Mutations in a nanobody designed against the exodeoxyribonuclease 7 small subunit

The target is the bacterial exodeoxyribonuclease 7 small subunit, with the sequence MNKKLKITDEIKKLSFEEALSELEQIVENLERGDIELEDSISIYEKGVILKAHCEDKLKTAKMKIDKIISHPDGDFSSEPLDEI

The starting nanobody, numbered sequentially rather than by an antibody scheme, is EVQLLESGGGLVQPGGSLRLSCAASGRTSRLRTMGWFRQAPGKGREFVATISLRGGSTYYGDSVKGRFTISRDNSKNTAYLQMNSLRAEDTAVYYCAAINISFPKGTSPSLYRYWGQGTQVTVSS

In silico complex, binder last:
């Protein structure tokens, strides 16, 4: 039905810690034996979106750390990005 | 664990109002969604309203939209259901439900992990 609005918009507001906590709760709820199939699918879909959000937050954090490492003394850090 | 306790049910005339409360206790810091369901005699559990505890988004069942308002007080870990313009068909046991997952439209009882014991609402002339 048309009530499947973008979970992504609400999820985008979550911090990494908030999203990870909710992902952990999703796993716990999926391990229950009393959820109807359609509801289990809905919970799983939210988990996929939350996982992607957590991965994006980690990628952003890694980029910030890489900038700190390259700035401490103006030194050159060997960081080969080859297509091979 | 989370425990939910409903209150505020009672007998009211058609057109009247009641306000239900659902107090959550225990490990409530991870709660994300609270809602209300109701069960009339001989029927299944019907979705009434849900509220996201982070951001306050609300969603209502078609039969109560415009008459009922769900709200919350996070400082008291309490959700409220203001029921106005009550009708005989609103007669039911009203259940509070909660879960540690945010759903924009949490209309299925199967989605909710924690349940109260219910409070009776009777609308009779």
């Amino acid at each position: 039905m048309n009530k499947k609005l973008k979970i992504t918009d609400e999820i985008k507001k979550l911090s990494f810690e908030e999203a990870l906590s909710e992902l952990e709760q999703i796993v716990e709820n999926l391990e229950r034996g009393d959820i109807e199939l359609e509801d289990s699918i809905s919970i799983y879909e939210k988990g996929v979106i939350l996982k992607a959000h957590c991965e994006d937050k980690l990628k952003t954090a890694k980029m910030k750390i890489d900038k700190i490492i390259s700035h401490p003394d103006g030194d050159f850090s060997s960081e080969p990005l080859d297509e091979i | 664990e989370v425990q939910l306790l409903e209150s505020g049910g009672g007998l009211v005339q058609p057109g009247g109002s009641l306000r239900l409360s659902c107090a959550a206790s225990g490990r409530t810091s991870r709660l994300r969604t609270m809602g209300w369901f109701r069960q009339a005699p001989g029927k299944g559990r019907e979705f009434v309203a849900t509220i996201s505890l982070r951001g306050g988004s609300t969603y209502y069942g078609d039969s109560v939209k415009g008459r009922f308002t769900i709200s919350r007080d996070n400082s008291k870990n309490t959700a409220y259901l203001q029921m106005n313009s009550l009708r005989a068909e609103d007669t039911a046991v009203y259940y509070c439900a909660a879960i540690n997952i945010s759903f924009p439209k949490g209309t299925s009882p199967s989605l909710y992990r924690y349940w109260g014991q219910g409070t009776q609402v009777t609308v009779s002339s």

All structures and effects on binding described here are computed predictions, not measurements.

The N100G form of the binder is predicted to grip the target more tightly than the starting design. With asparagine at this CDR3 position the complex cannot be placed reliably, whereas G100 forms a backbone hydrogen bond to the target's Q25. Glycine may let the loop bend or approach the helix in a way that a side chain hinders. This mutant becomes the incumbent, the best design so far.

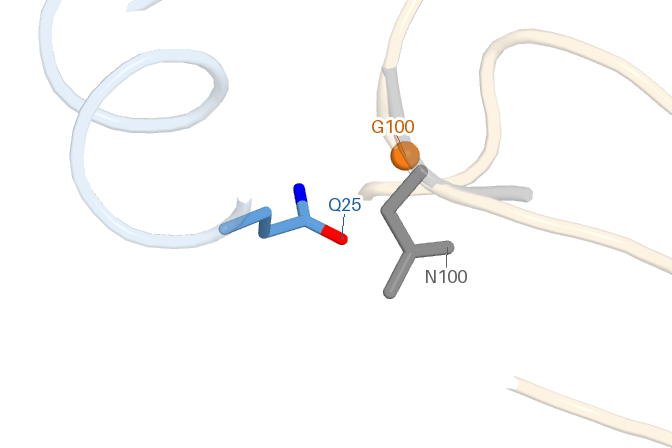
Close-up of N100G beside target Q25, with the old side chain in gray, the new one in orange and target residues in blue. The close-ups each come from a single predicted structure, whose polar contacts are dashed; only those that persist from model to model count as bonds in the text.

In the R54M+I101Y mutant, predicted recognition of the target is about equal to that of the incumbent, which is retained. In CDR2, M54 trades a salt bridge with the target's E18 for packing against L14. In CDR3, Y101 keeps isoleucine's contacts with target E22, Q25 and I26, exchanges K46 for I43 and hydrogen-bonds to N29, while the binder's L111 loses I43. Gains and losses may simply cancel.

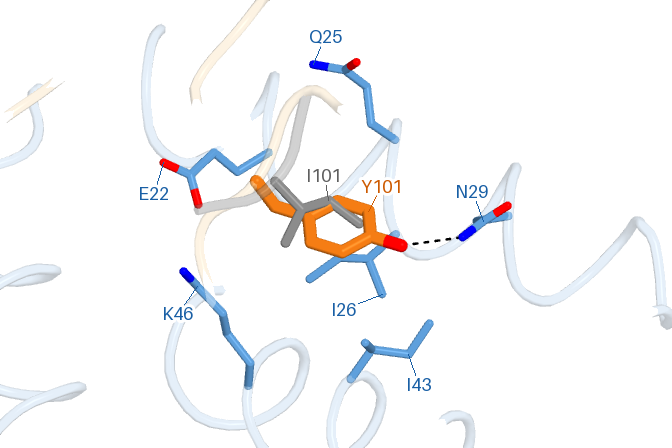
Close-up of I101Y with target E22, Q25, I26, N29, I43 and K46.

With I101H installed, the nanobody is expected to be an inferior binder. I101 lies against the target's I26 and the neighbouring E22, Q25 and K46, and with histidine no dependable pose emerges. A polar imidazole is probably a poor match for the nonpolar surface these side chains offer, so isoleucine stays.

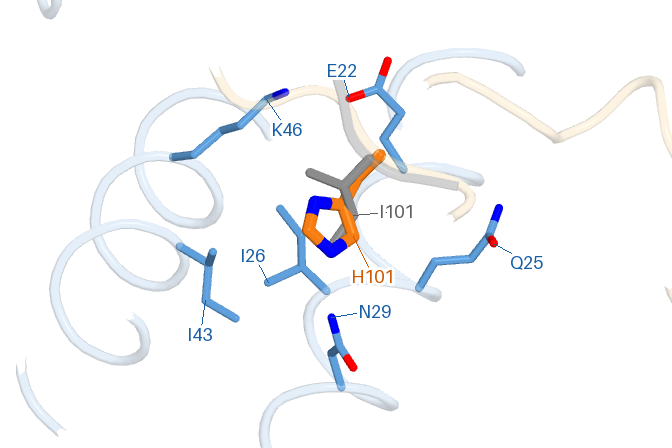
Close-up of I101H with target E22, Q25, I26, N29, I43 and K46.

Binding is next modelled for G100L+L111H, which hurts it severely. In the incumbent, G100 bonds to the target's Q25, while L111, also in CDR3, rests on D39 and I43 and makes a backbone hydrogen bond to N29. The mutant has no well-defined binding mode. Added bulk at 100 or added polarity at 111 could be responsible, and both mutations are dropped.

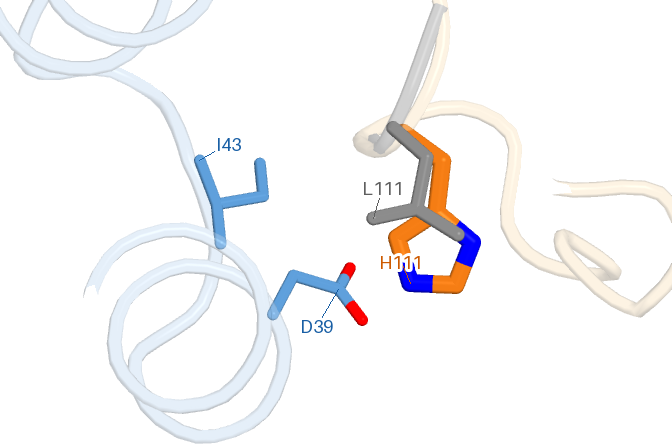
Close-up of L111H, laid onto the earlier design's pose, with target D39 and I43.

Bearing the Y112R substitution, the binder is predicted to bind much less strongly. Y112 in CDR3 makes no persistent contact with the target, yet the pose becomes uncertain without it, so contacts do not explain the loss. The tyrosine, which is kept, may support the shape of the loop.

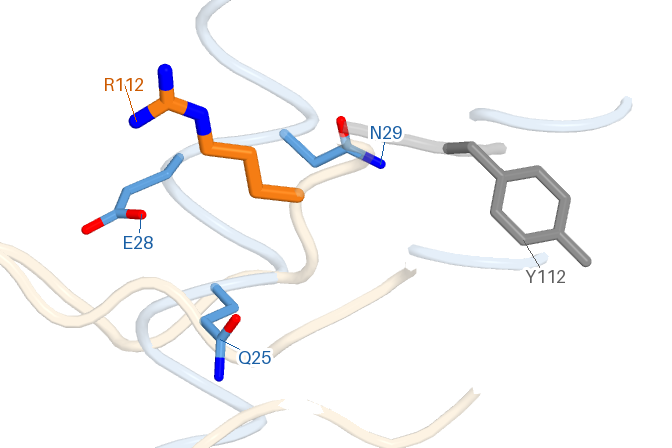
Close-up of Y112R, laid onto the earlier design's pose, with target Q25, E28 and N29.

The F103Y+S110R form is predicted to grip the target far more tightly and becomes the incumbent. Both sites are in CDR3. F103 packs only against the target's I43, whereas Y103 covers D39, S42 and I43 and hydrogen-bonds to D39, a natural pairing of hydroxyl and carboxylate. R110 gives up serine's bonds to target E36 and D39 for backbone-mediated bonds to R32 and D34, and the binder's L111 leaves I43. This mutant alone cannot apportion the gain.

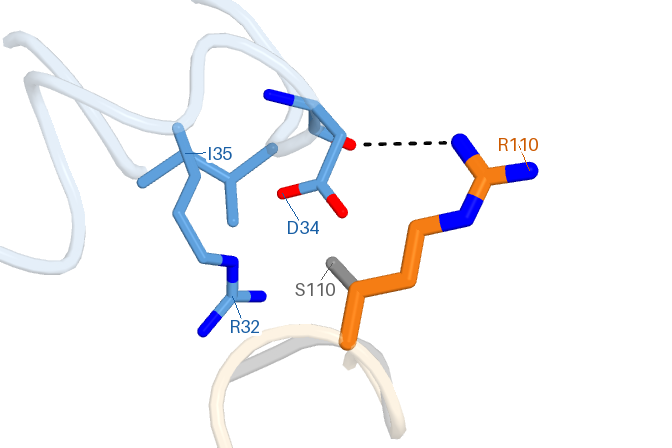
Close-up of S110R, with the old binder laid onto the new pose, beside target R32, D34 and I35.

In the R30S+R110S mutant, computed recognition matches that of the incumbent, which stands. R30 in CDR1 only brushes the target's S21 and Q25, and serine still grazes S21. The restored S110 makes the same bonds to target R32 and D34 as arginine, although binder G100 loses its bond to Q25. Arginine thus seems dispensable at 110, which points to Y103 as the likelier source of the preceding gain.

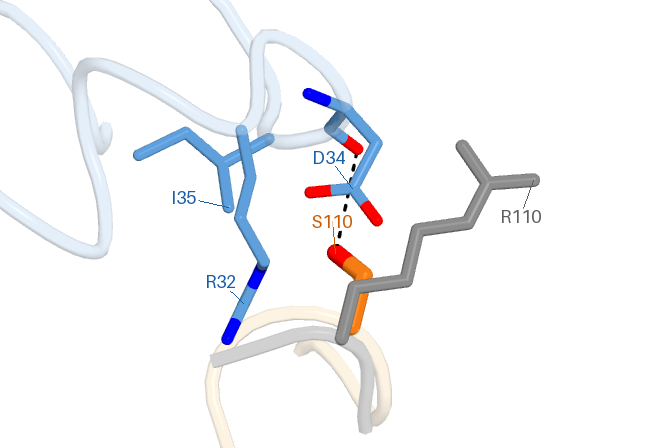
Close-up of R110S with target R32, D34 and I35.

With Y103L installed, the design is expected to be a poorer binder, and tyrosine is retained. Leucine only skims the target's I43, forfeiting the hydrogen bond to D39 and the packing on D39 and S42. Hydrophobicity alone appears insufficient at a site that suits a broad ring with a polar tip.

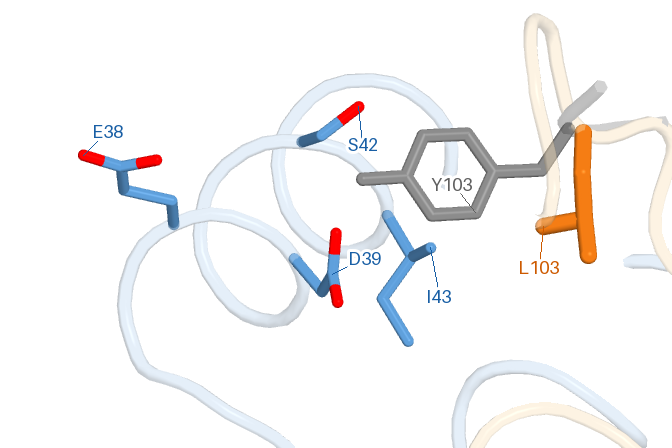
Close-up of Y103L with target E38, D39, S42 and I43.

Modelling of I99V indicates that it harms binding greatly, and it is discarded. I99 in CDR3 has only glancing contact with the target's Q25 and N29, and valine has no steady contact. The larger changes lie elsewhere: the binder's R54 loses its salt bridge with E18, Y103 moves from D39 to bond with N29, and I101 picks up E22. Removing one carbon may therefore alter how the loop is seated.

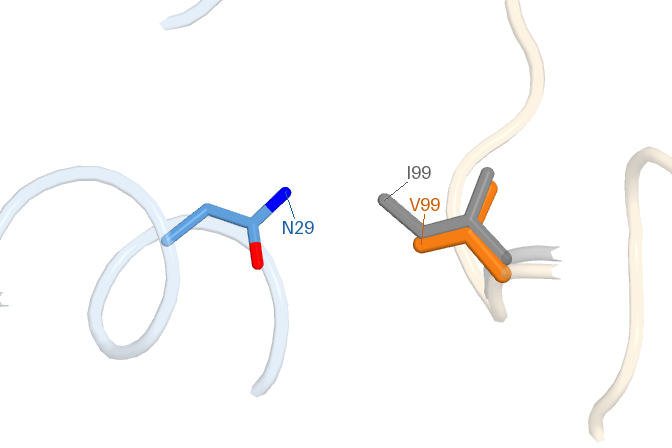
Close-up of I99V with target N29.

Carrying G100Q+S108Q, the binder is predicted to bind far more weakly, so the incumbent is unchanged. G100 bonds to the target's Q25 and S108, further along CDR3, just reaches D39, but with glutamine at both sites no reliable pose remains. The result fits a preference for glycine at 100, though S108Q may contribute.

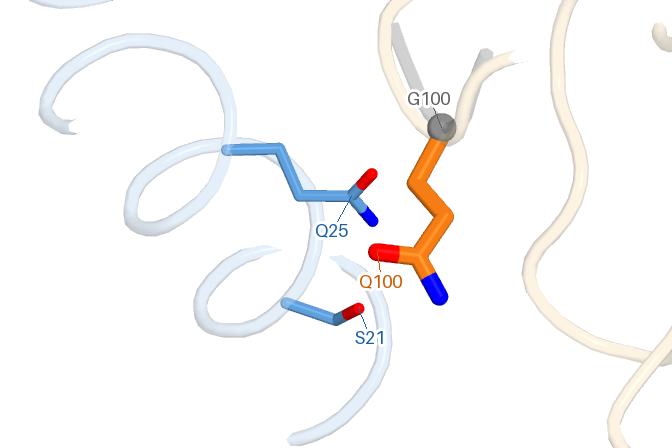
Close-up of G100Q, laid onto the earlier design's pose, with target S21 and Q25.

The G100Y form is predicted to hold the target less tightly. Tyrosine packs against the target's Q25 in place of glycine's backbone hydrogen bond. A large side chain can evidently be accommodated, but glycine, which is kept, has outperformed every alternative tried, perhaps through its conformational freedom.

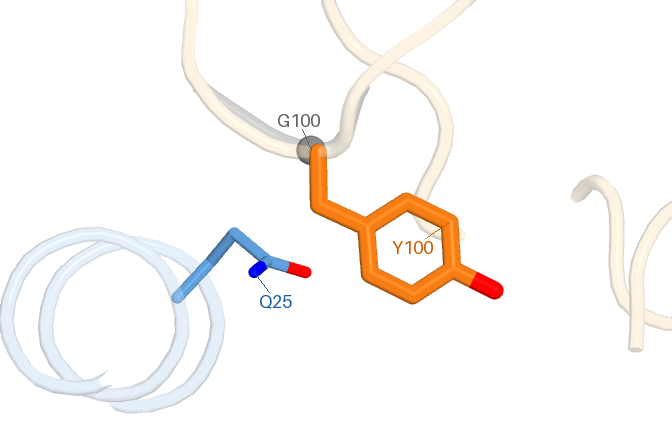
Close-up of G100Y with target Q25.

In the I101L+S102L mutant, predicted recognition is much poorer than in the incumbent, and neither mutation is kept. L101 retains the target's I26 but exchanges Q25 and N29 for I43. The backbone bonds from S102, its CDR3 neighbour, to target E22 and K46 give way to one with S42. The whole binder shifts, losing the G100 bond to Q25 and the hold of R54 on L14 and E18. New salt bridges, from binder R30 to E18 and from binder R32 and R54 to E10, apparently cannot compensate for the displaced loop.

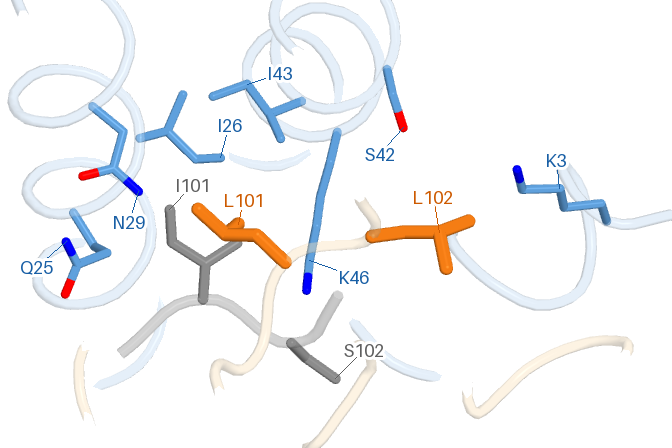
Close-up of I101L+S102L with target K3, Q25, I26, N29, S42, I43 and K46.

With R110Q installed, the nanobody is expected to be an equivalent binder, and the incumbent remains. Glutamine lies against the target's D34 without arginine's bonds to R32 and D34. Binder G100 also loses its bond to Q25, and binder K105 approaches the like-charged target K3. Position 110 again appears tolerant, and these hydrogen bonds seem inessential.

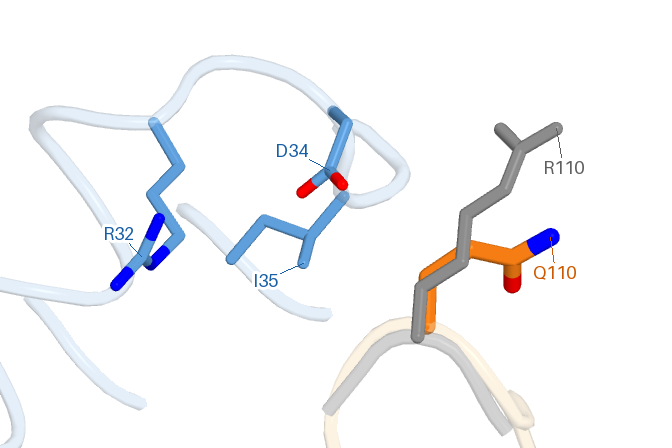
Close-up of R110Q with target R32, D34 and I35.

Binding is computed for R30L+L111V, which weakens it, so the pair is set aside. L30 packs on the target's E18 instead of brushing S21 and Q25. V111 keeps leucine's contact with I35 and adds a backbone bond to N29, but loses D39. The pose moves: the binder's P104 settles on D39 and S42 and Y103 bonds to N29, while R54 leaves L14 and E18 and S102 loses E22. The shorter valine may seat the loop differently, but its effect is not isolated.

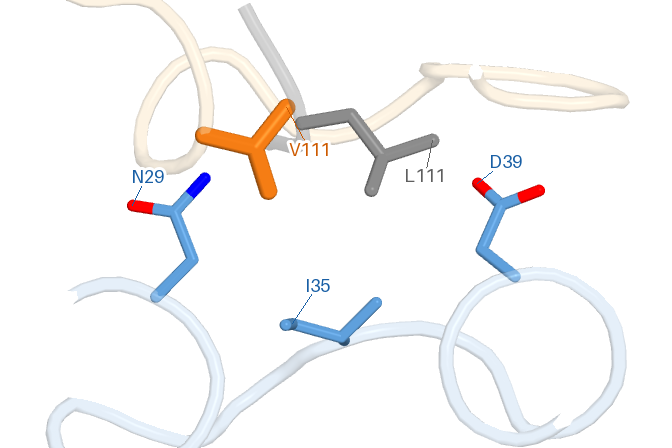
Close-up of L111V with target N29, I35 and D39.

Bearing G55E+I99L, the binder is predicted to bind more strongly, and this mutant becomes the incumbent. G55 in CDR2 has no lasting contact, whereas E55 packs against the target's E10, a meeting of like charges that would ordinarily be unfavourable. L99 only grazes N29. The apparent gains are in CDR1, where R30 bonds to target S21 and forms a salt bridge with E24, and binder R32 bonds to the E18 backbone. The bonds from binder G100 to Q25 and R110 to D34 are lost. The benefit may be indirect and cannot be assigned to either mutation.

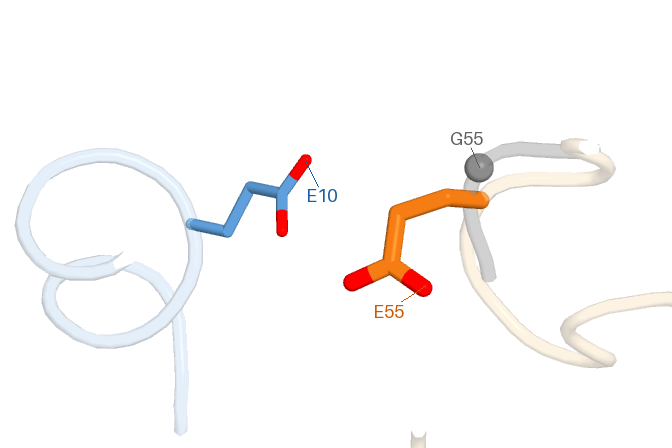
Close-up of G55E with target E10.

The I101T+L111H form is predicted to grip the target far less tightly and is not adopted. In the incumbent, I101 packs on target E22, Q25, I26 and N29, and L111 on I35 and D39. With both made more polar, the binder has no credible placement. Lost hydrophobic packing is a plausible cause, although L111H is again accompanied by another mutation.

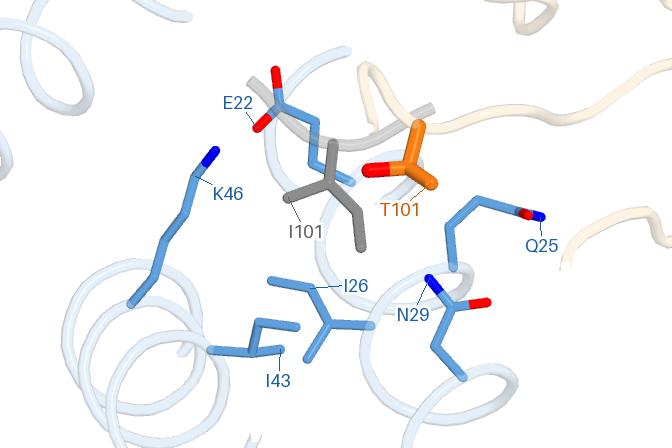
Close-up of I101T with target E22, Q25, I26, N29, I43 and K46.

In the Y103L mutant of the new incumbent, predicted recognition is far poorer. As before, leucine abandons the target's D39 and S42 and scarcely reaches I43. This time the binder also loses the bonds from R30 to S21 and from its R32 to E18, along with I101's packing on N29. Tyrosine, which stays, seems to steady contacts well beyond its own.

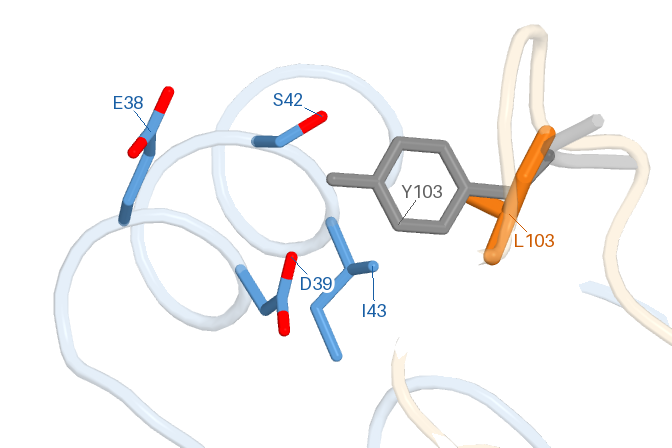
Close-up of Y103L with target E38, D39, S42 and I43.

With Y103L+L111I installed, the design is expected to be a greatly inferior binder and is passed over. L103 again makes only marginal contact with the target's I43, while I111 keeps D39 and moves from I35 onto I43. Binder G100 regains Q25, but binder R32 loses both its bond to E18 and its salt bridge with E22. Isoleucine at 111 does not appear to make up for the missing tyrosine.

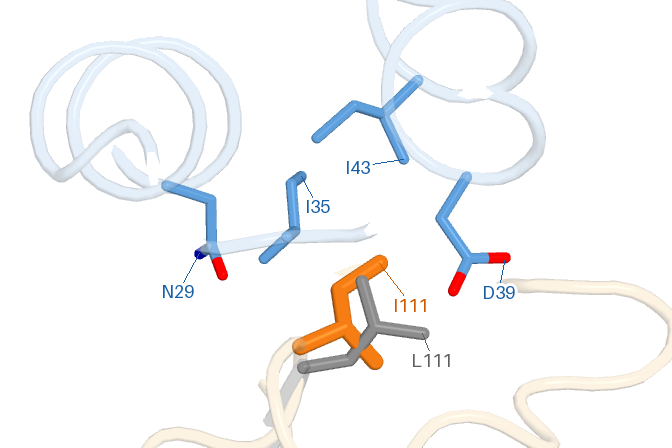
Close-up of L111I with target N29, I35, D39 and I43.

Binding is modelled for S108R, which neither helps nor hurts it appreciably, so serine remains. S108 hydrogen-bonds to the target's E36. Arginine instead packs along E36, E38 and D39 and forms salt bridges with the latter two, while binder Y103 adds a bond to S42. The charges are complementary, but the cost of desolvating and ordering a flexible side chain may offset the gain.

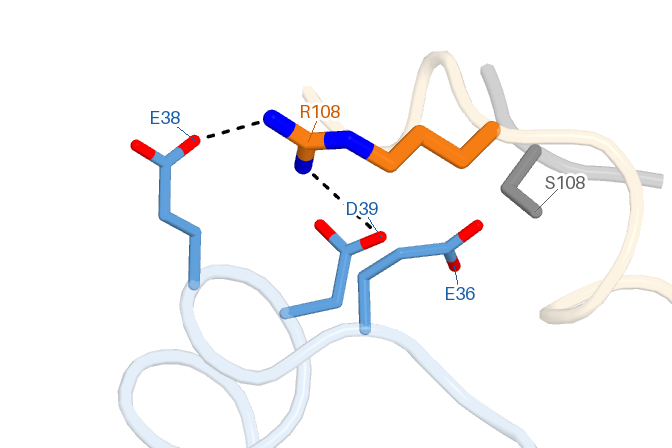
Close-up of S108R with target E36, E38 and D39.

The best design overall carries G55E+I99L+N100G+F103Y+S110R. It is predicted to bind far better than the starting nanobody, with moderate confidence in the modelled interface. Its sequence is EVQLLESGGGLVQPGGSLRLSCAASGRTSRLRTMGWFRQAPGKGREFVATISLREGSTYYGDSVKGRFTISRDNSKNTAYLQMNSLRAEDTAVYYCAALGISYPKGTSPRLYRYWGQGTQVTVSS

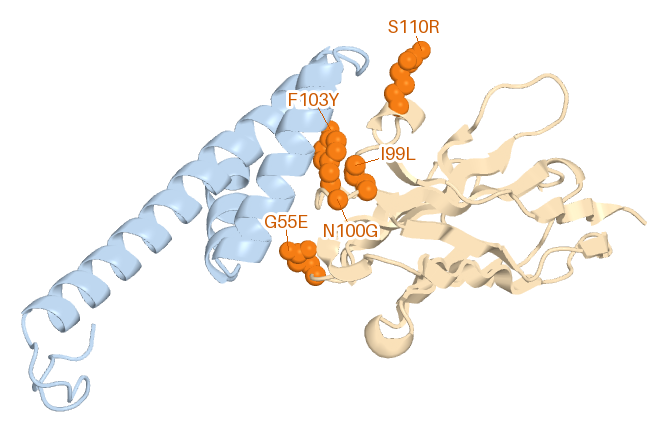
The final complex, with the target in pale blue, the binder in pale orange and side chains that differ from the start as orange spheres.

Against this target, the predictions favour a CDR3 that spans the helical surfaces around I26 and I43. Binder position 103 is best served by tyrosine, covering target S42 and I43 and bonding to D39. Position 101 suits a hydrophobic residue such as isoleucine against Q25 and I26, and 111 a leucine against I35 and D39. Glycine at 100, leucine or isoleucine at 99 and tyrosine at 112 probably shape the loop, and the backbone of S102 engages target E22 and K46. Around this core, binder R30, R32 and R113 pair with the target's E24, E22 and E28, and R54 rests on L14, although none of these is tested alone. Positions 108 and 110 tolerate the single substitutions tried.

The predictions disfavour leucine at 103, valine at 99, arginine at 112, histidine at 101 and replacement of G100. On the weaker evidence of paired mutations, they also disfavour threonine at 101, leucines at 101 and 102, and histidine or valine at 111. Extra salt bridges to this acidic target do not by themselves raise predicted affinity, which seems to depend more on keeping CDR3 well seated.